Swapping side chains in a nanobody against a Campylobacter DUF6882 protein

A site that mixes oily and polar groups sets a binder two tasks: to cover the nonpolar surface closely, and to find partners for the polar groups it buries along the way. The target here, a DUF6882 domain-containing protein from Campylobacter (possibly a single domain of it), offers such a site, with aromatic and aliphatic side chains lying among charged and polar ones on its strands and loops. The binder was a 113-residue nanobody.

Target sequence: MQEAVSKLIVKGRRWSVDFERGEISFGDDAPHAIWYIGSEASGSRTWLWGYENINRLDERLLALARNVRDFGLRHGLAELSTPRLALSAEINGHALSTIACGLSQEPAIYYRCPHAGGAVFVAFAAGECVSSDGTIKLSMDANELISLARNYIGAFQLNHAVFIKALLLRNGTKFSEAAGKIVANFKNDAVFSFDNLGRLSEVKFAV

Starting nanobody: QVQLVESGGGLVQPGRSLRLSCAASGYTRRLIYMAWYRQAPGKQRELVASITSEGDTDYADSVKGRFTISRDNGKNTVYLQMNSLKPEDTAVYYCNVDFSNYWGQGTQVTVSS

The predicted pose of the binder on its target:
Amino acid sequence: MQEAVSKLIVKGRRWSVDFERGEISFGDDAPHAIWYIGSEASGSRTWLWGYENINRLDERLLALARNVRDFGLRHGLAELSTPRLALSAEINGHALSTIACGLSQEPAIYYRCPHAGGAVFVAFAAGECVSSDGTIKLSMDANELISLARNYIGAFQLNHAVFIKALLLRNGTKFSEAAGKIVANFKNDAVFSFDNLGRLSEVKFAV
Amino acid sequence: QVQLVESGGGLVQPGRSLRLSCAASGYTRRLIYMAWYRQAPGKQRELVASITSEGDTDYADSVKGRFTISRDNGKNTVYLQMNSLKPEDTAVYYCNVDFSNYWGQGTQVTVSS
């Protein structure tokens, strides 16, 4: 989803941001309204969530980041509610922005705005973007959701089941819990199994 | 209304110093990213130095050790201290903020014997 939308909107063109208007532009195309997610700093090797708002950006730009913080507080996901995090292979702007967009009320994608000292990450609505058949795919199938979970579950040393349930809820996928497993009702049911430490160990499709 | 005003340019001999400033006005917030670019005649605008609101700096290889970027977050003002100036530093110097397409008029720096 993120890659396909990037191809259709960005098209390899130059970008610019206007934080006063809350907009991003690619080439001469009409601008997109944005939300500020956060920033990476290369010197300190840290991520800073936008809800900490050290630069006093307009509060309208912070709605998505605040939703992420509130979700983290509700579900005990410290990485989402801790304003500043050390960068790692698992904790970085791509991983955290993917989660933020997945938690958005509206379909959203992010854009990494690189600069010499790091990068700024913004989100914008993907509702006008195009999918493989000419429309944007607004939900993930089982393989897409599993791939997202596997790529980023390491960012959460605890609460793997909570993260997976959050993804399923945002995706509009019904699920049930029984015997230490989550059964997600895709076209074929996907069964998520956890080890004795509560970490995701296996995903199987029911036949 | 937002405005970028560069100043501090001039004509100097090789080996001398200049200090550039850029005042960014019309913002009610702290700017995330401030940078100096330069453009010599017939060339593309190139990044010279940059600084974030948290103080992270970066420099073009051609100016490392000679130029120092700094900022005053309280005023949204960025500075470029240019020491040991060379003729190849001759250009119009522009500041830019927050990755925008918004540019001021620039300030001319000429290094000539």
């Amino acid at each position: 989803m993120q890659e396909a939308v990037s191809k259709l909107i960005v098209k390899g063109r130059r970008w610019s941001v206007d934080f006063e208007r809350g907009e991003i532009s690619f080439g001469d195309d009409a601008p997109h309204a944005i939300w500020y997610i956060g920033s990476e700093a290369s010197g300190s090797r840290t991520w800073l969530w936008g809800y900490e708002n050290i630069n006093r950006l307009d509060e309208r730009l912070l709605a998505l980041a605040r939703n992420v913080r509130d979700f983290g507080l509700r579900h005990g996901l410290a990485e989402l509610s801790t304003p500043r995090l050390a960068l790692s292979a698992e904790i970085n702007g791509h991983a955290l922005s993917t989660i933020a967009c997945g938690l958005s009320q509206e379909p959203a994608i992010y854009y990494r705005c690189p600069h010499a000292g790091g990068a700024v990450f913004v989100a914008f609505a993907a509702g006008e973007c195009v999918s493989s058949d000419g429309t944007i795919k607004l939900s993930m199938d089982a393989n897409e959701l599993i791939s997202l979970a596997r790529n980023y579950i390491g960012a959460f040393q605890l609460n793997h089941a909570v993260f997976i349930k959050a993804l399923l809820l945002r995706n509009g996928t019904k699920f049930s819990e029984a015997a230490g497993k989550i059964v997600a009702n895709f076209k074929n049911d996907a069964v998520f199994s956890f080890d004795n430490l509560g970490r995701l160990s296996e995903v199987k499709f029911a036949v | 209304q937002v405005q970028l005003v560069e100043s501090g340019g001039g004509l100097v001999q090789p080996g001398r110093s200049l200090r550039l400033s850029c005042a960014a006005s019309g913002y009610t917030r702290r700017l995330i990213y401030m940078a100096w670019y330069r453009q010599a005649p017939g060339k593309q605008r190139e990044l010279v130095a940059s600084i974030t609101s948290e103080g992270d700096t970066d420099y073009a290889d051609s100016v490392k050790g000679r130029f120092t970027i700094s900022r005053d977050n309280g005023k949204n003002t960025v500075y470029l201290q240019m020491n040991s100036l060379k003729p190849e530093d001759t250009a119009v110097y522009y500041c830019n903020v927050d990755f925008s397409n918004y540019w001021g008029q620039g300030t001319q720096v000429t290094v000539s014997s």

Every structure and binding effect described here was computed, and none was measured. Residues are numbered sequentially along each chain, without an antibody numbering scheme. Each step made one or more swaps in the template, meaning the best design so far, and compared the variant with it.

Step 1. The swap I32Y changed a CDR1 residue of the binder, Ile32, which lay against the target's Phe19, Tyr36, Asn55 and Leu57. The tyrosine was predicted to worsen binding greatly, and the template was kept. The variant had no reliable docked structure, so its contacts could not be read. Plausibly, this largely nonpolar patch offered no good partner for a buried hydroxyl.

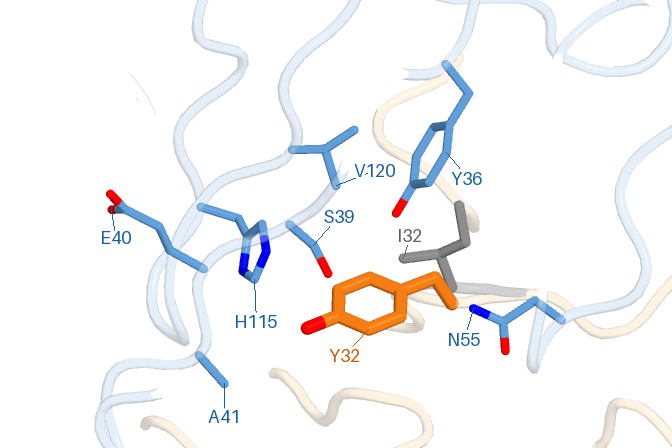
Close-up of I32Y near target Tyr36, Asn55, His115 and Val120, with the old side chain in gray, the new one in orange and the target's residues in blue. The close-ups each come from a single predicted structure, whose polar contacts are dashed; the discussion ignores those that don't recur across predictions.

Step 2. I32L replaced the same isoleucine, in the same four-residue patch, with its isomer. All told, the variant was predicted to bind much more weakly and was dropped. It could not be placed on the target with confidence. Leucine is about as oily as isoleucine but branches one carbon farther from the backbone, which suggests that shape mattered here as well as hydrophobicity.

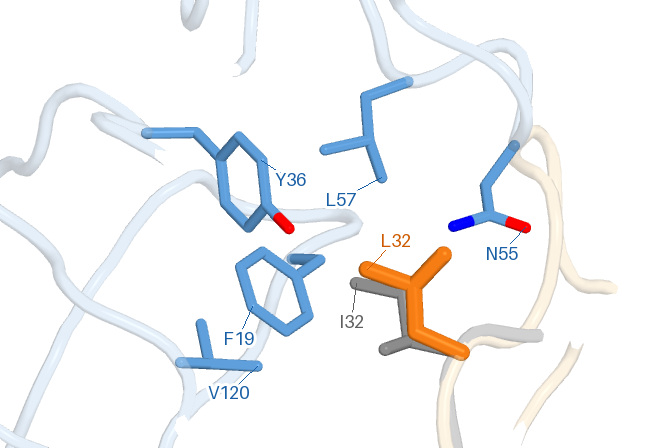
Close-up of I32L with target Phe19, Tyr36, Asn55, Leu57 and Val120.

Step 3. Next door in CDR1, Y33K replaced the binder's Tyr33, which rested on His115 in a target loop. Lysine at this spot strongly disfavored binding in the prediction and was not kept. No dependable pose emerged. A flexible, charged chain was probably a poor substitute for a flat ring against the histidine.

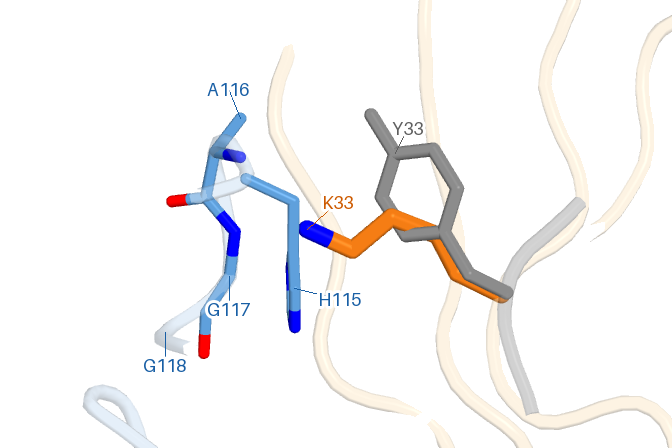
Close-up of Y33K beside target His115, Ala116, Gly117 and Gly118.

Step 4. L31F/N101S altered two binder loops. Leu31 in CDR1 only grazed the target's Asn55, while Asn101 in CDR3 hydrogen-bonded to the target's Ser16. Set against the template, the variant showed a loss in predicted affinity and was discarded. Its placement was uncertain. The shorter serine may have failed to reach Ser16, or the phenylalanine may have disturbed CDR1, but the two effects could not be separated.

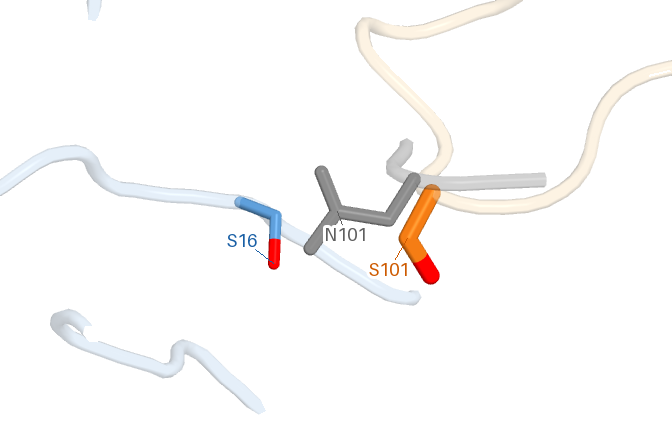
Close-up of N101S with target Ser16.

Step 5. E54D shortened the binder's Glu54 in CDR2, which leaned on the target's Ile54 and formed a salt bridge with its Arg84. The computed verdict was a large loss in affinity, so glutamate stayed. There was no trustworthy complex to inspect. Aspartate keeps the charge but has one less methylene, so it likely lacked the reach to pair with the arginine while still covering the isoleucine.

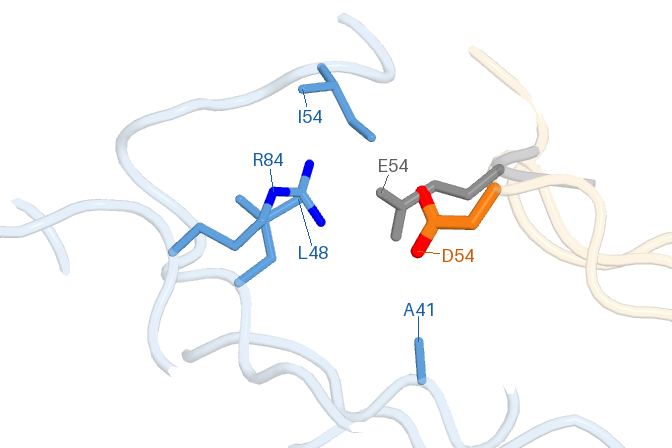
Close-up of E54D among target Ala41, Leu48, Ile54 and Arg84.

Step 6. Y33F removed the hydroxyl from the binder's Tyr33, the ring resting on target His115. This swap improved predicted binding, and the variant became the template. Phe33 kept the histidine contact while the surrounding interface shifted. The binder's Ile32 gained target Val120 and lost Tyr36, and its Phe99 added packing against Val17 and Cys113. Binder Arg29 and Asp58 let go of target Arg56 and Ala116, respectively. Taken with the lysine result, this suggested that the ring was the useful part of residue 33, and that losing the hydroxyl let the binder settle differently.

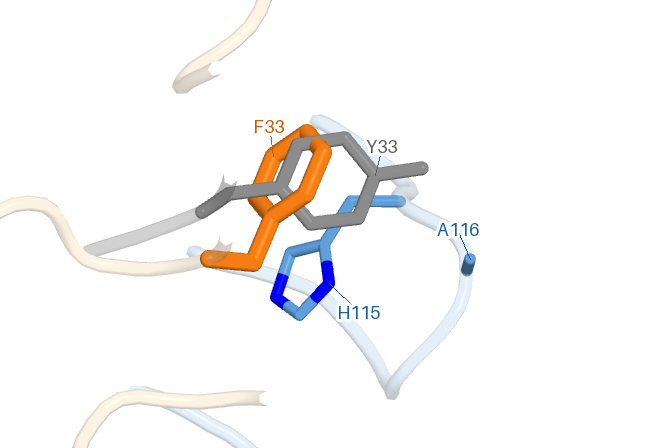
Close-up of Y33F with target His115 and Ala116.

Step 7. R29Y replaced the binder's Arg29 in CDR1, which lay along the target's Phe19, Glu20 and Leu57 and made a salt bridge with Glu20. The variant was predicted to bind far more weakly, and the template was unchanged. No convincing pose was found. Tyrosine cannot form a salt bridge, and this template may have had no other way to satisfy the glutamate.

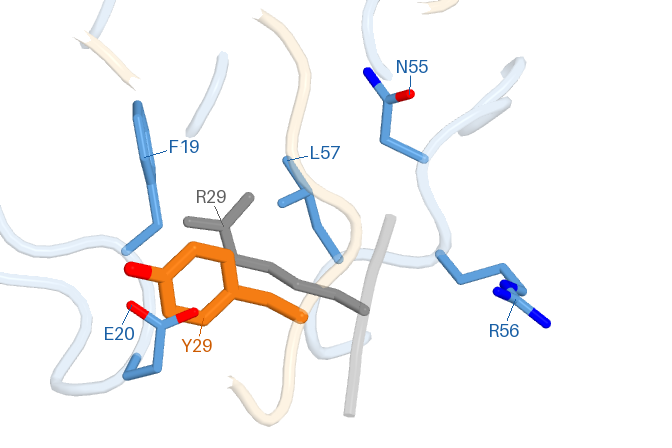
Close-up of R29Y near target Phe19, Glu20, Arg56 and Leu57.

Step 8. R29Y/F99Y combined that swap, at the arginine paired with target Glu20, with a change in CDR3. The binder's Phe99 had extensive contacts, touching target Trp15, Val17, Phe19, Cys113, Pro114, His115 and Val120. In this template the pair strongly disfavored predicted binding and was set aside. The binding mode was unresolved. Since R29Y alone had already done badly, the result said little about the added hydroxyl, except that it offered no rescue here.

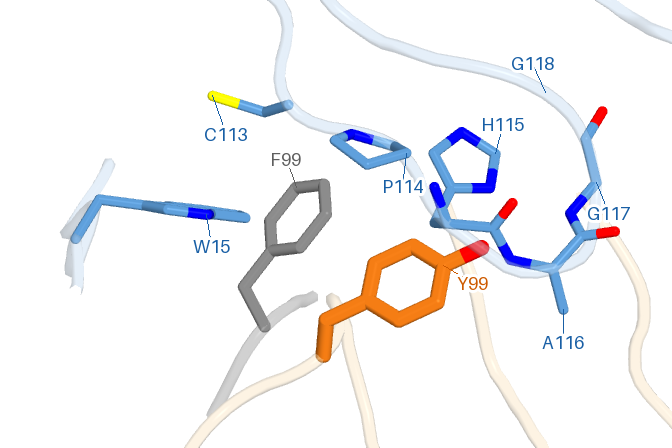
Close-up of F99Y with target Trp15, Cys113, Pro114 and His115.

Step 9. T28S/I32F made two swaps in CDR1. The binder's Thr28 had no consistent contact with the target, and its Ile32 by then touched target Phe19 and Val120. The variant showed a gain in predicted affinity and became the template. Phe32 spanned target Phe19, Tyr36, Asn55, Leu57 and Val120, whereas Ser28 merely brushed Arg56. Elsewhere, the backbone of binder Arg30 gained a hydrogen bond to target Asn55, and Phe33 reached Ala116.

The contacts pointed toward the phenylalanine, which may have filled the patch better than leucine without bringing tyrosine's hydroxyl. Neither swap was tested alone, however, so the gain belonged to the pair.

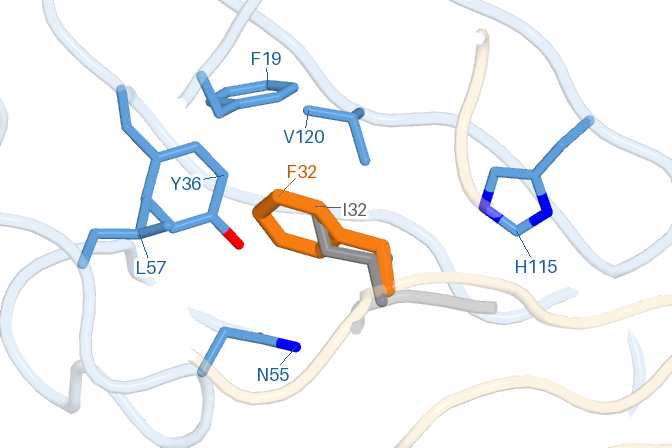
Close-up of I32F among target Phe19, Tyr36, Asn55, Leu57 and Val120.

Step 10. R29Y/D56E again replaced the binder's Arg29, still salt-bridged to target Glu20, and lengthened its Asp56 in CDR2, which lightly touched target Ala41 and Ser44. The prediction read as a steep loss in affinity, and neither swap was kept. The variant did not dock reliably. An unpartnered Glu20 was again a possible cause, leaving the effect of D56E unknown.

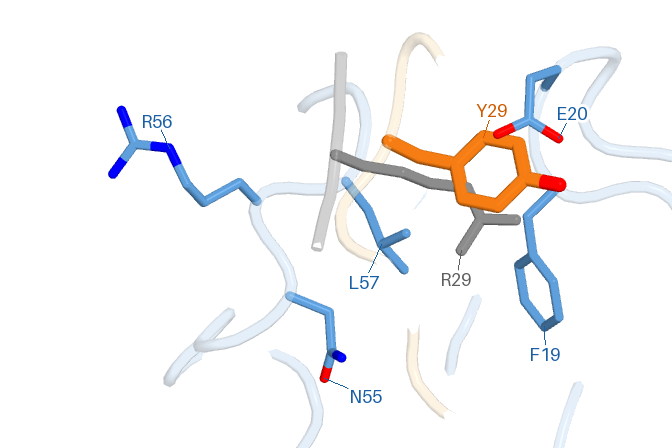
Close-up of R29Y with target Phe19, Glu20, Asn55 and Leu57.

Step 11. F99Y was made alone, adding a hydroxyl to the CDR3 ring that sat between the target's Trp15-to-Phe19 stretch and its Cys113-to-His115 stretch. It worsened predicted binding sharply, so the template stood. No well-defined complex resulted. An enclosed hydroxyl pays for shedding water unless it meets a partner at the right distance and angle, and this template may not have positioned it for one.

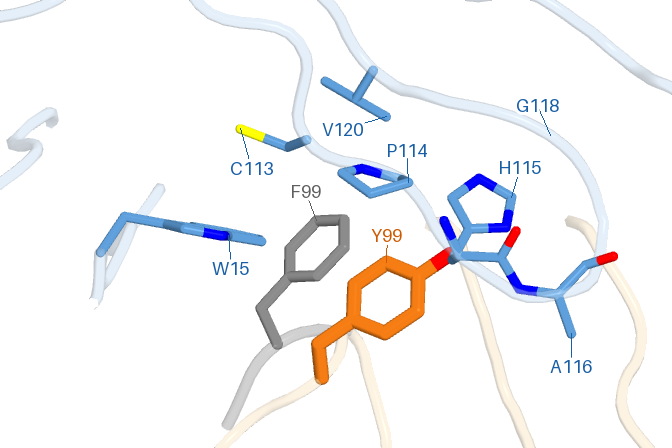
Close-up of F99Y near target Trp15, Cys113, Pro114, His115 and Val120.

Step 12. Y27I replaced the binder's Tyr27, a CDR1 residue that lay against target Glu20. On balance, the variant was predicted to bind more strongly, and it became the template. Ile27 touched the same glutamate, and the new contacts appeared elsewhere: binder Phe33 met target Gly117, and binder Asp56 hydrogen-bonded to the backbone of target Ser44. The local contacts did not explain the gain, though a smaller, branched side chain may have altered how CDR1 sat.

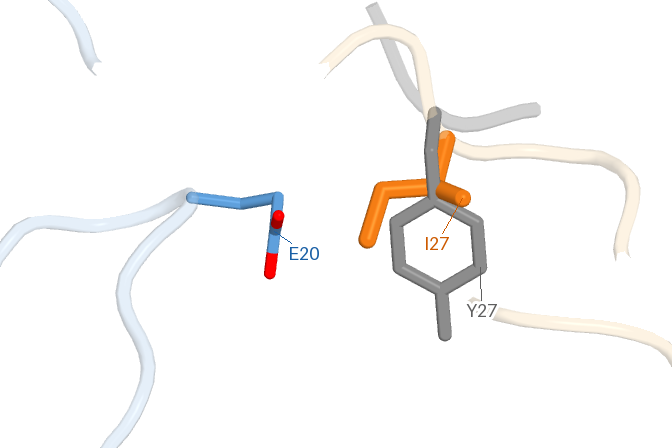
Close-up of Y27I with target Glu20.

Step 13. R29Y/F99Y was made again, on a template that had acquired Y27I, T28S and I32F since step 8. The binder's Arg29 still paired with target Glu20, and its Phe99 still lay in the pocket bounded by Trp15, Cys113 and their neighbors. Here the pair favored predicted binding and was carried forward.

Tyr29 covered target Phe19, Glu20 and Leu57 without a salt bridge, and the binder's Ser28 now hydrogen-bonded to Glu20 through both backbone and side chain. Tyr99 kept the packing of the phenylalanine and added a hydrogen bond to the backbone of target Cys113. Binder Ile27 lost touch with Glu20, and Phe33 with Ala116 and Gly117. A reasonable inference was that the remodeled CDR1 let Ser28 take over the glutamate and helped align Tyr99 with its partner. Serine alone had not sufficed in step 10, and neither tyrosine was tried singly on this template, so credit could not be divided.

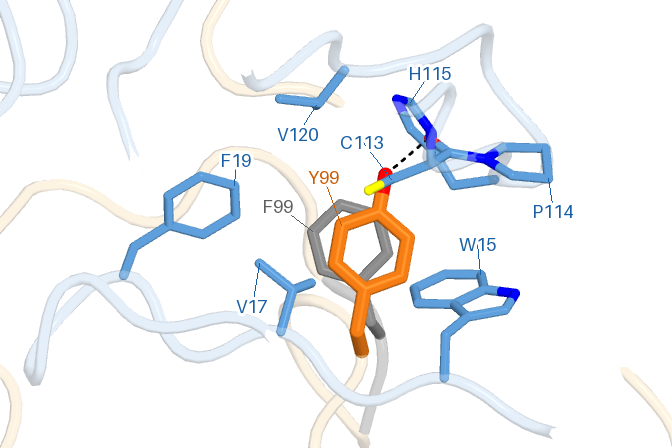
Close-up of F99Y among target Trp15, Val17, Phe19, Cys113, Pro114, His115 and Val120.

Step 14. Y29M exchanged the binder's Tyr29, lying over target Phe19, Glu20 and Leu57, for a flexible, nonpolar chain. Relative to the template, the variant showed a large loss in computed affinity, and tyrosine was retained. Its position on the target was left in doubt. Methionine offers neither arginine's charge nor tyrosine's flat ring, so hydrophobicity alone was apparently not enough.

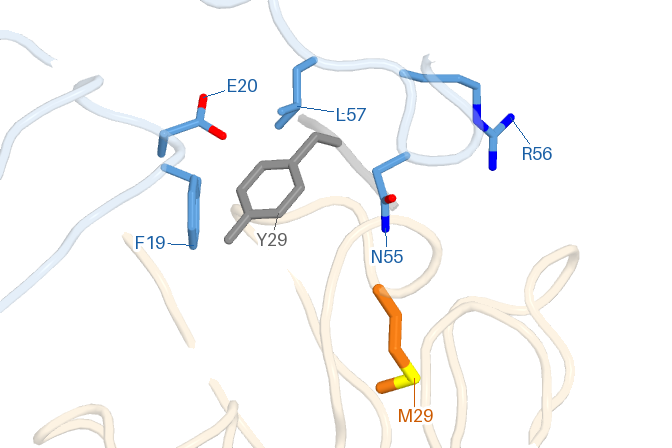
Close-up of Y29M near target Phe19, Glu20, Arg56 and Leu57.

Step 15. F33N put a small polar amide in place of the binder's Phe33, which rested on target His115. The computed result was a heavy loss in affinity, and the swap was rejected. No credible pose was obtained. As with lysine, the likely cost was the loss of a ring against the histidine.

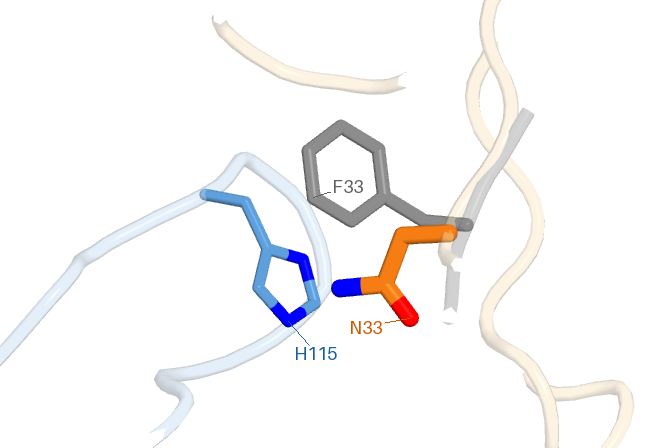
Close-up of F33N with target His115.

The best design overall came from step 13. It carried Y27I/T28S/R29Y/I32F/Y33F/F99Y, had a confidently modeled interface, and was predicted to bind far better than the starting nanobody.

Final nanobody: QVQLVESGGGLVQPGRSLRLSCAASGISYRLFFMAWYRQAPGKQRELVASITSEGDTDYADSVKGRFTISRDNGKNTVYLQMNSLKPEDTAVYYCNVDYSNYWGQGTQVTVSS

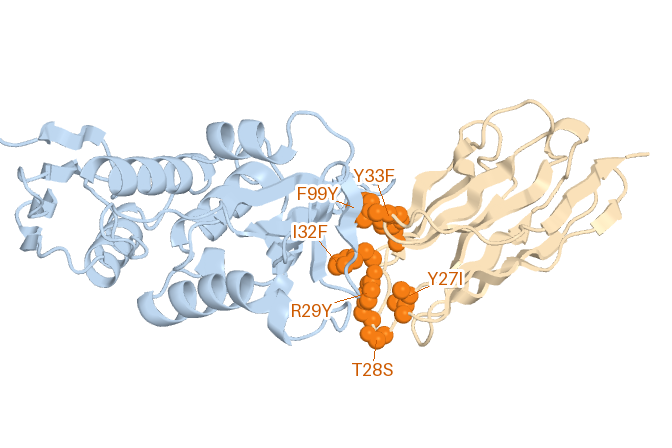
The whole final complex, with the target in pale blue, the binder in pale orange and the side chains that differ from the start as orange spheres.

For this target, the predictions favored a cluster of aromatic binder residues. Tyr29, Phe32 and Tyr99 all met the target's Phe19, with Phe32 extending to Tyr36, Leu57 and Val120, and Tyr99 reaching Trp15 and the backbone of Cys113. Binder position 33 called for a ring against target His115, preferably phenylalanine. Around this core, the favored design supplied polar partners: binder Ser28 for target Glu20, Ser53 and the backbone of Arg30 for target Asn55, and a full-length Glu54 for target Arg84. Isoleucine was preferred to tyrosine at binder position 27, for reasons the contacts left unclear.

The predictions argued against leucine or tyrosine at binder position 32, lysine or asparagine at 33, aspartate at 54 and methionine at 29, each in the template where it was tried. Tyrosines at 29 and 99 were favored only as a pair, with Ile27, Ser28 and Phe32 already in place. In the other settings tested, Arg29 and Phe99 were the better choices, so a swap rejected in one template can deserve another test once its neighbors have changed.